Client: The target is a viral structural protein from Alphalipothrixvirus SFV1: MSLSNYTIYLLKKYLDVEVKGNAINIYNFKRLSVEDLNGYVVITAFFEWGLIRKHYEKLIFIISNQNVTLDIHGMTLRFKGSVNIYSYGDYVTFVIYVYE

The starting antibody Fv, numbered sequentially along each chain, is: VH: EVQLQQSGPELVQPGASVKISCKTSGYSLTLPYIHWVKQSHGKSLEWIGGINLFRGKTSYKQSFKDKATLTVDKSSSTAYMELNSLTSEDSAVYYCATEAFDYWGQGTLVTVSA VL: DILLTQSPAILSVSPGERVSFSCRASQSIDSALHWFQQRINGSPRLLIEYTSYQASGIPSRFSGSGSGTDFTLTINSVESEDIADYYCQQFYGKSITFGSGTKLEIK

Folding the sequences together gives this model.
């Protein structure tokens, strides 16, 4: 299964998002930060855009086993699933499967 | 604060074209996507389409595909809508709005005179 | 296109009363529905996003509920500044559509 429609709505509200099935392309990507914290993997994706005034946004994944916590602009969503991340120049692809 | 500033009112002849601008500014968490909406007679709201300001990708309601052309000037963060072959049915207020519709321009009145 | 039917066309209530606006979709739209307020000579103003979430700066007296095909906007204690037209909007389909609106009058 893929992310809920509400989660996709939130992603599109704050980021430049293109959804293709279970793959989510997000543009204006700058970098990833990955931290392994006491049995949790914390992945932060950073985004920046704008020509005259810079805008910043980030996504935070907190992963333990199959439990994923996703923070979008301070709003927290939780699901059981998998997240695979591919960075490619100025965009990042998240391939996300939701198990329940 | 996000602000969408639209160009002023237009009085045009049937058969002419008009180009409306929507300049985005302010402290913005707003995505670089602009929707365009038509409102006839202060009642019906119709989505026309939208455009990504940075990538230029457009989406149109099918009924407006041959009527409206959406473009962008990336350097000024300005979206444009051109309406062609104007008729009295095109007389309306036209709005631009952000991706989530949480910010709207002030509207541009287009009047097509007979 | 997904048709949104708003009823009634006009609501007339006294200050302090509870009022509810109805919006019905011609097919299921999950919860992909917004509510807007438009005062005379004003632009539409987002009140409720995604069925039930208050937009920024919106008074707590405004709330939304529903799912699927039936949606409700509620003002739990109407104030005179609430005189306006109210529209629902769906964004589930490829094309975005709006309801025809409900006018709120204050007696």

Consultant: Every structure and outcome here is computed rather than measured.

Client: The first mutant is heavy-chain P32G+F54V+A100S. P32 grazes target D16, F54 rests against W49 and G50, and A100 against K13. How does it fare?

Consultant: Predicted affinity falls, so the starting design remains our template. S100 touches target Y9 and K13, but G32 and V54 make no steady contact, and heavy-chain L31 loses K13 and Y14. The smaller side chains may leave gaps, though no change is isolated.

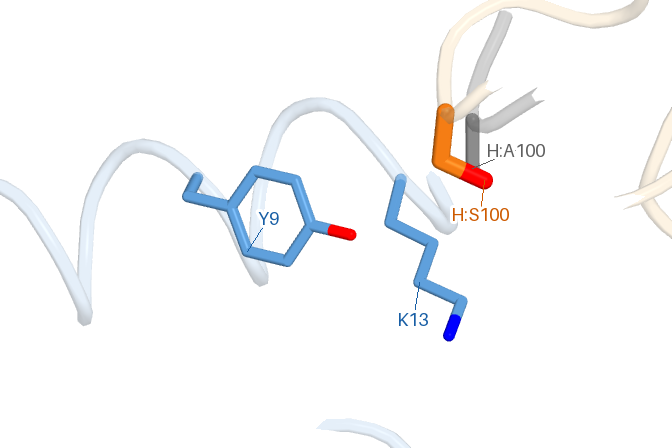
Heavy-chain A100S beside target Y9 and K13, with the old side chain gray, the new one orange and target residues blue. Here and below, any dashes link polar atoms that lie close in one sampled model; the text follows the consensus of the predictions, so the two can differ.

Client: What about heavy-chain R55W? This CDR-H2 arginine forms a salt bridge with target D16 and leans on target Y27.

Consultant: It is expected to be a much weaker binder, with no reliable placement on the target. Tryptophan offers a broad ring but cannot pair with aspartate's negative charge, a likely cause.

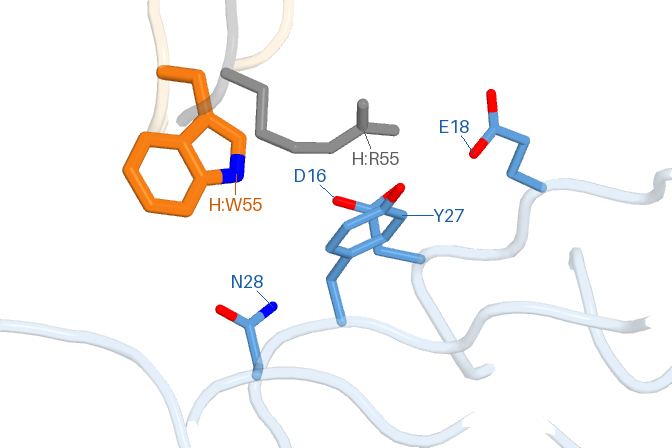
Heavy-chain R55W with target D16, E18, Y27 and N28.

Client: And heavy-chain R55I, replacing that same partner of target D16 and Y27?

Consultant: The calculation strongly disfavors it, and the complex is again uncertain. Aromatic and aliphatic replacements both fare badly, suggesting that hydrophobic surface cannot stand in for arginine's charge and reach.

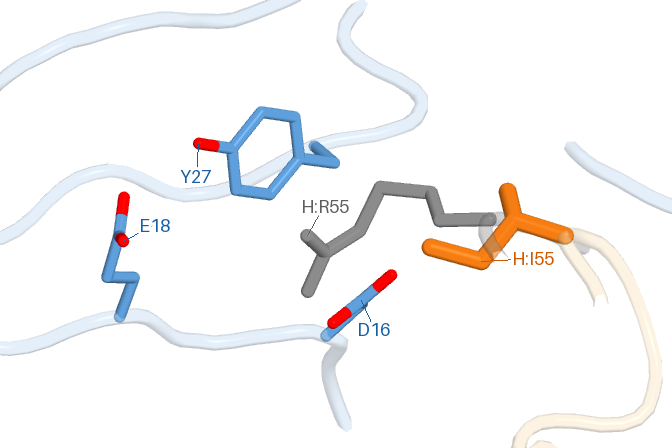
Heavy-chain R55I with target D16, E18 and Y27.

Client: Next is heavy-chain G26S+L31T+R55K. G26 brushes target R53 and H55, L31 lies against K13, Y14 and L15, and R55 pairs with D16.

Consultant: Predicted affinity drops, and the binding geometry is unresolved. Lysine keeps the charge but lacks arginine's flat, hydrogen-bonding tip. That may matter, but the CDR-H1 changes could also be responsible.

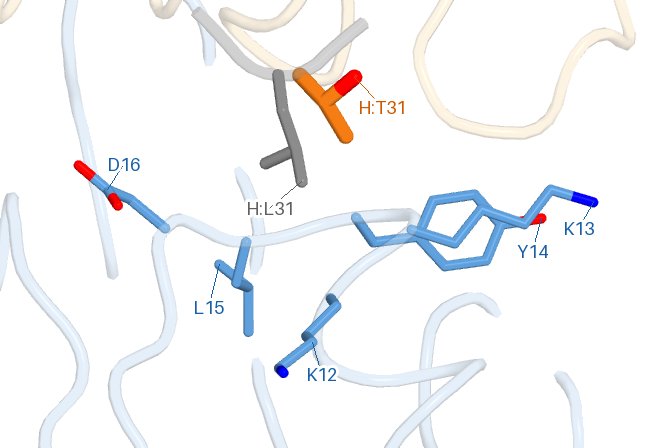
Heavy-chain L31T with target K12, K13, Y14, L15 and D16.

Client: How about light-chain Y50F? This CDR-L2 tyrosine hydrogen-bonds to the backbone of target Y6 and sits against Y6 and Y9.

Consultant: Predicted affinity is essentially unchanged, and the template stays. F50 loses the hydrogen bond but touches target N5, Y6 and Y9. The ring seems to matter more than the hydroxyl on this helix.

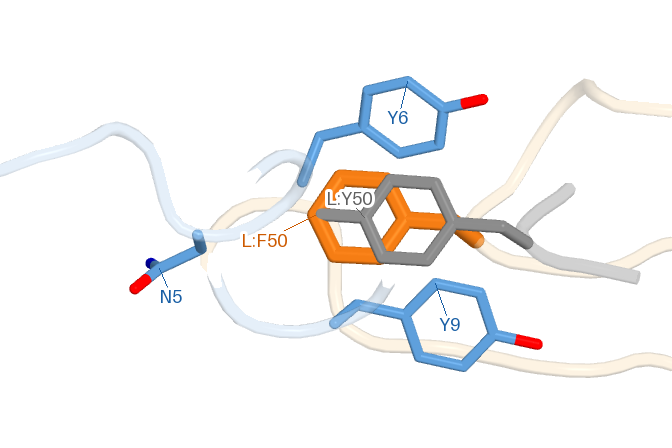
Light-chain Y50F with target N5, Y6 and Y9.

Client: What happens with heavy-chain L31P+R55N? L31 contacts target K13 through L15, and R55 bridges to D16.

Consultant: It is heavily disfavored by the calculation, with no trustworthy bound arrangement. Asparagine is short and neutral, which fits the earlier losses at position 55. Proline may also strain CDR-H1, but its share is unknown.

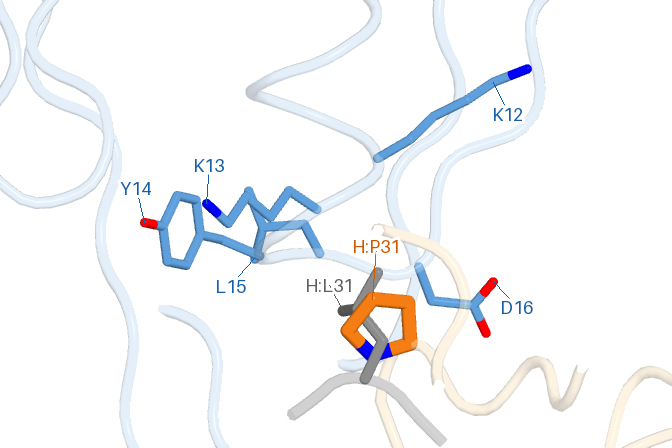
Heavy-chain L31P with target K12, K13, Y14, L15 and D16.

Client: Heavy-chain K57N replaces the lysine that forms a salt bridge with target E18. What follows?

Consultant: It is expected to bind about as well, so we keep the template. N57 has no lasting target contact. Unlike the bridge to D16, this one looks dispensable, perhaps because water competes well for these charges.

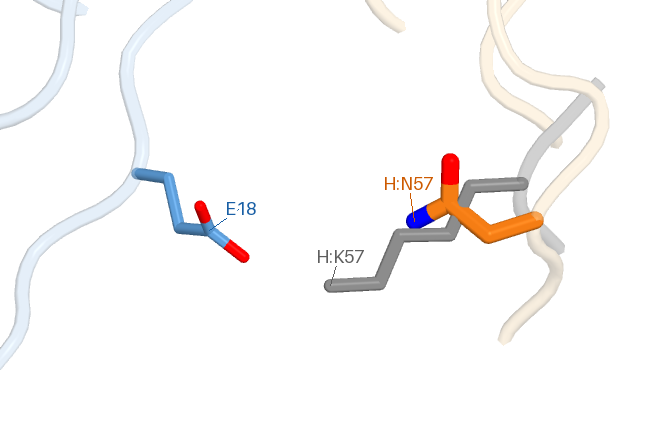
Heavy-chain K57N with target E18.

Client: Now heavy-chain G26P + light-chain H34Y. G26 skims target R53 and H55, and H34 rests against Y9.

Consultant: Predicted affinity falls sharply, and the model cannot place the antibody with confidence. Proline restricts a flexible backbone, while tyrosine could crowd target Y9. Either might explain it.

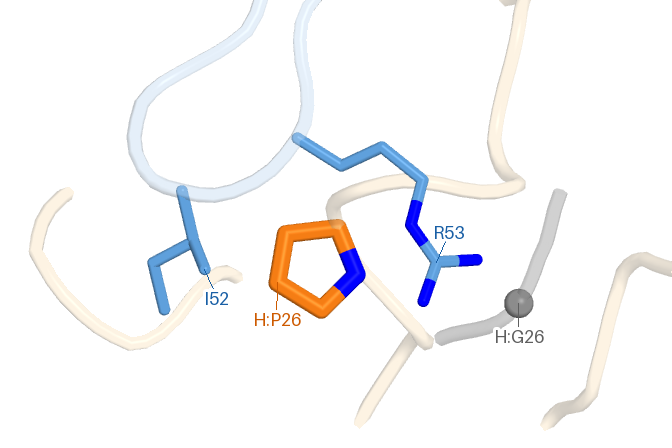
Heavy-chain G26P, with the mutant laid onto the template's pose, near target I52 and R53.

Client: And heavy-chain L29I, where the CDR-H1 leucine has no steady target contact?

Consultant: The calculation is indifferent, and the template stands. I29 only grazes target H55, so exchanging similar hydrophobic side chains probably alters little.

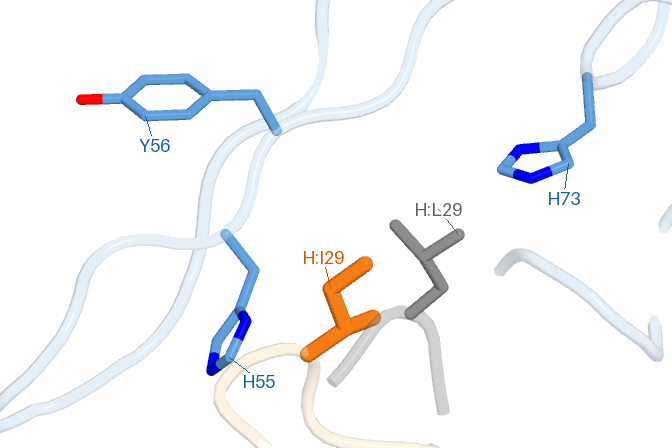
Heavy-chain L29I with target H55, Y56 and H73.

Client: What of heavy-chain S28G+F54N? S28 lightly touches target H55, and F54 lies against W49 and G50.

Consultant: It is expected to be a stronger binder and becomes the template. The G28 backbone hydrogen-bonds to target H55, and N54 to D16, although heavy-chain L31 loses L15. Glycine may let the loop settle closer, while asparagine gives the aspartate a donor that neither phenylalanine nor valine offers. The credit cannot be divided.

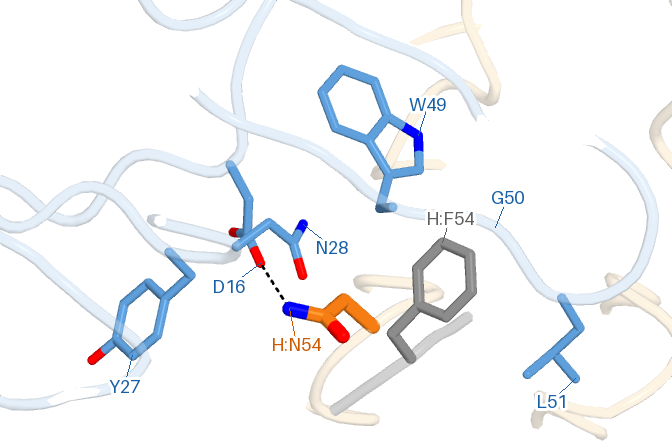
Heavy-chain F54N with target D16, Y27, N28, W49, G50 and L51.

Client: Next comes heavy-chain N54Q + light-chain Y50Q+Y53G. N54 bonds to target D16, Y50 contacts N5, Y6 and Y9, and Y53 touches Y6.

Consultant: This is expected to be a far weaker binder, and its position is uncertain. Stripping aromatic rings from beside the target's tyrosines is a plausible cause, though the longer glutamine may also fit D16 poorly.

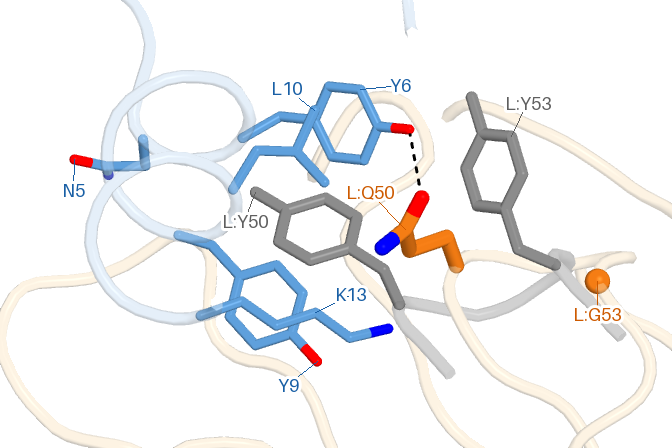
Light-chain Y50Q+Y53G with target N5, Y6, Y9, L10 and K13.

Client: How does heavy-chain T30P do? T30 contacts target W49 and H55, and its backbone hydrogen-bonds to W49.

Consultant: Predicted affinity holds about level, and the change is not kept. P30 only brushes target Y14, W49 and H55, without the hydrogen bond. A stiffer loop might compensate, but the contacts don't explain the tolerance.

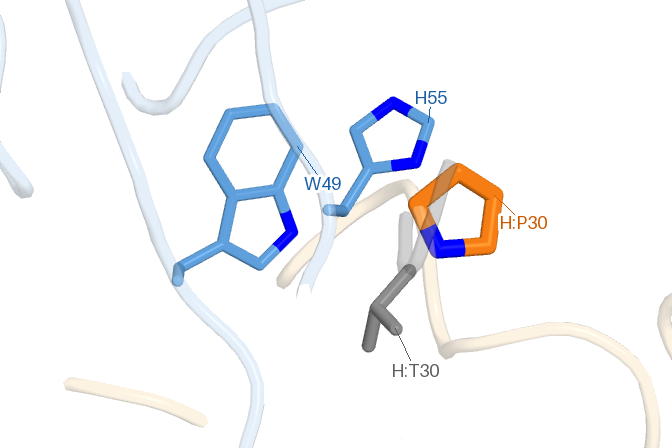
Heavy-chain T30P with target W49 and H55.

Client: Consider heavy-chain L29F+E99H + light-chain D30N. All make only glancing contact: L29 around target W49 and H55, E99 with K12 and K13, and D30 with N5.

Consultant: The calculation disfavors it. F29 meets target H55 and bonds to it through its own backbone, H99 bonds to the K12 backbone, and N30 still grazes N5. However, the hydrogen bonds from heavy-chain G28 and N54 disappear, so the new contacts may come at the cost of better ones.

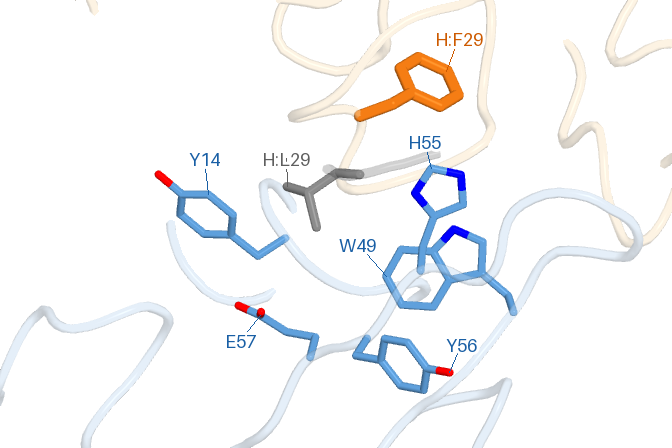
Heavy-chain L29F with target Y14, W49, H55, Y56 and E57.

Client: What about light-chain E49Q? This framework glutamate hydrogen-bonds to target Y9 and forms a salt bridge with K13.

Consultant: Predicted affinity plunges, and no dependable complex emerges. Glutamine is nearly the same shape but neutral, which points to the negative charge opposite K13 as essential. Framework residues can carry an interface too.

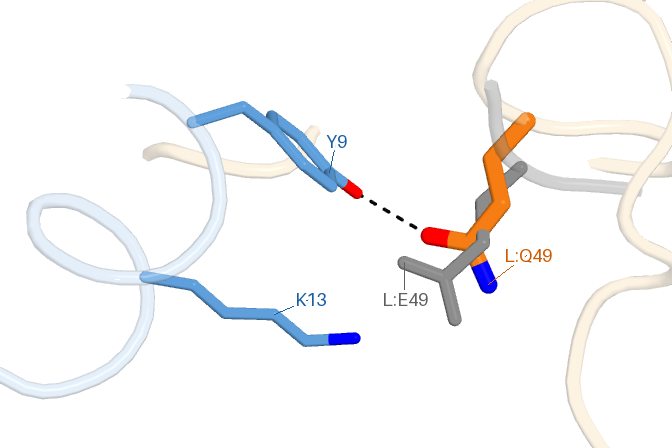
Light-chain E49Q with target Y9 and K13.

Client: And heavy-chain E99Y? That CDR-H3 glutamate just reaches target K12 and K13.

Consultant: Predicted affinity rises, making this the new template. Y99 nestles against target Y9, K12 and K13. Lysines have long hydrocarbon stems, and covering them with a ring seems more useful here than offering a loosely placed opposite charge.

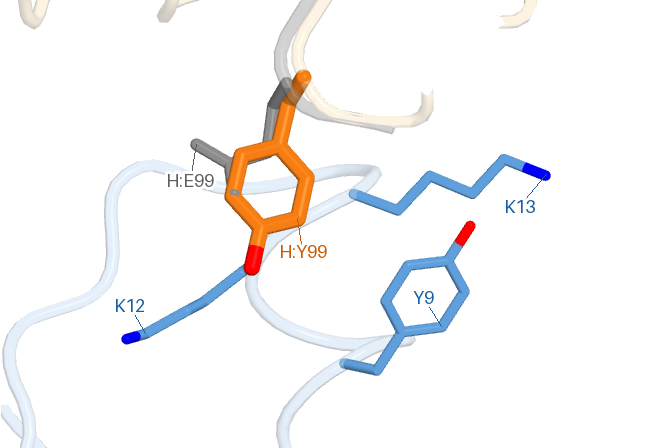
Heavy-chain E99Y with target Y9, K12 and K13.

Client: Next is heavy-chain Y27F+T30K + light-chain Y50K. The antibody's Y27 grazes target R53, T30's backbone bonds to W49, and Y50 engages Y6 and Y9.

Consultant: The calculation disfavors it by a wide margin and leaves the binding mode unclear. Lysine at light-chain 50 removes the ring and brings positive charge toward a lysine-rich helix. That is a reasonable suspect, but the heavy-chain changes may contribute.

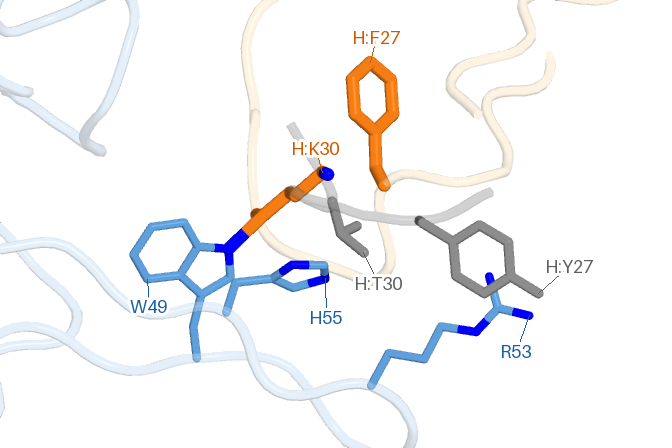
Heavy-chain T30K+Y27F with target W49, R53 and H55.

Client: How about heavy-chain L29F+Y99E + light-chain E49D? L29 now rests against target W49 and H55, Y99 covers Y9, K12 and K13, and E49 holds Y9 and K13.

Consultant: It is expected to be a much weaker binder. F29 merely skims target H55 and E99 skims K12, while D49 keeps the hydrogen bond and salt bridge. Undoing the tyrosine probably accounts for part of the loss, and F29 may fit poorly. Aspartate's own effect is unknown.

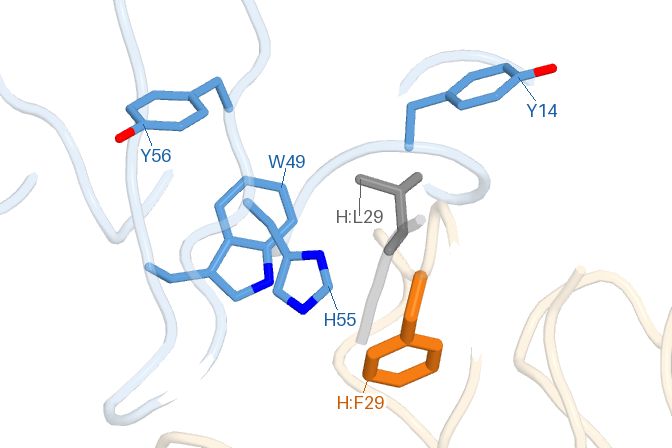
Heavy-chain L29F with target Y14, W49, H55 and Y56.

Client: And heavy-chain T30P+L31I+P32Y? T30's backbone bonds to target W49, L31 now has no steady contact, and P32 touches L15.

Consultant: The calculation favors it, and it becomes the template. Y32 spreads across target L15, D16 and W49, P30 rests on W49, and heavy-chain L29 gains Y14. I31 makes no lasting contact. The tyrosine plausibly fills space between the target's loop and strand, especially as T30P alone was neutral earlier, but it is not isolated.

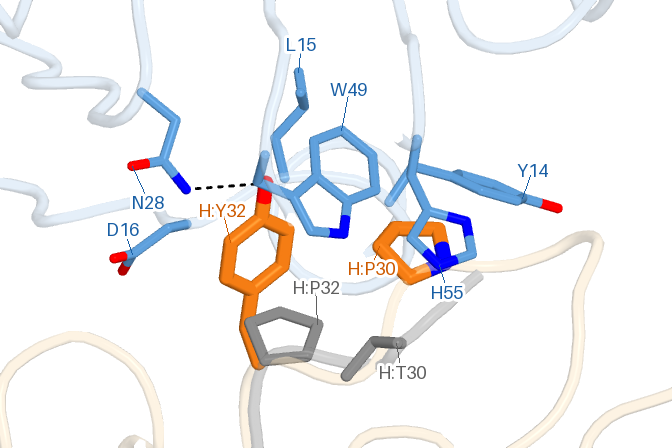
Heavy-chain P32Y+T30P with target Y14, L15, D16, N28, W49 and H55.

Client: Which design is best overall?

Consultant: That one, carrying heavy-chain S28G+T30P+L31I+P32Y+F54N+E99Y with the light chain unchanged. It is expected to be a far stronger binder than the start, and its interface is modelled with confidence. Its sequence is: VH: EVQLQQSGPELVQPGASVKISCKTSGYGLPIYYIHWVKQSHGKSLEWIGGINLNRGKTSYKQSFKDKATLTVDKSSSTAYMELNSLTSEDSAVYYCATYAFDYWGQGTLVTVSA VL: DILLTQSPAILSVSPGERVSFSCRASQSIDSALHWFQQRINGSPRLLIEYTSYQASGIPSRFSGSGSGTDFTLTINSVESEDIADYYCQQFYGKSITFGSGTKLEIK

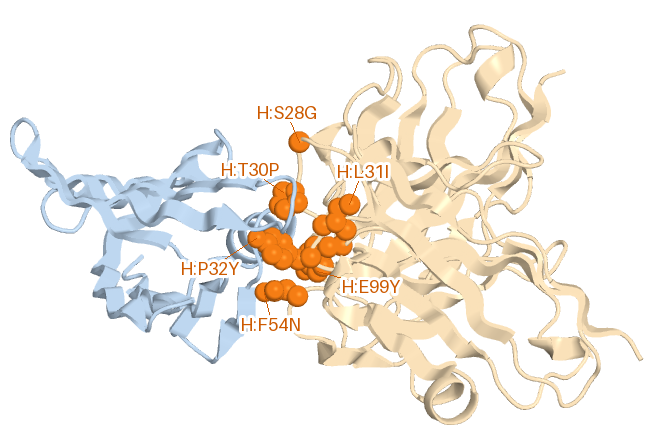
The final complex, with the target pale blue, the antibody pale orange and side chains that differ from the start as orange spheres.

Client: So what does this target want from a binder?

Consultant: The predictions favor charged anchors at heavy-chain R55, opposite target D16, and light-chain E49, opposite K13 and Y9. Around D16 they favor short hydrogen-bond donors, heavy-chain N52 and N54. The bridge from heavy-chain K57 to E18 appears optional.

Along the target's helix they favor aromatic rings: heavy-chain Y99 against Y9, K12 and K13, and tyrosine or phenylalanine at light-chain 50 against Y6 and Y9. Light-chain H34, Y53 and F91 line that patch too. In CDR-H1, the favored combination includes glycine at 28, leucine at 29 near target Y14, proline at 30 against W49, and tyrosine at 32 over L15, D16 and W49.

The predictions argue most clearly against replacing heavy-chain R55 with a hydrophobic residue or neutralizing light-chain E49. With less certainty, since these changes came in groups, they also disfavor removing the CDR-L2 rings, changing heavy-chain G26 or putting phenylalanine at heavy-chain 29.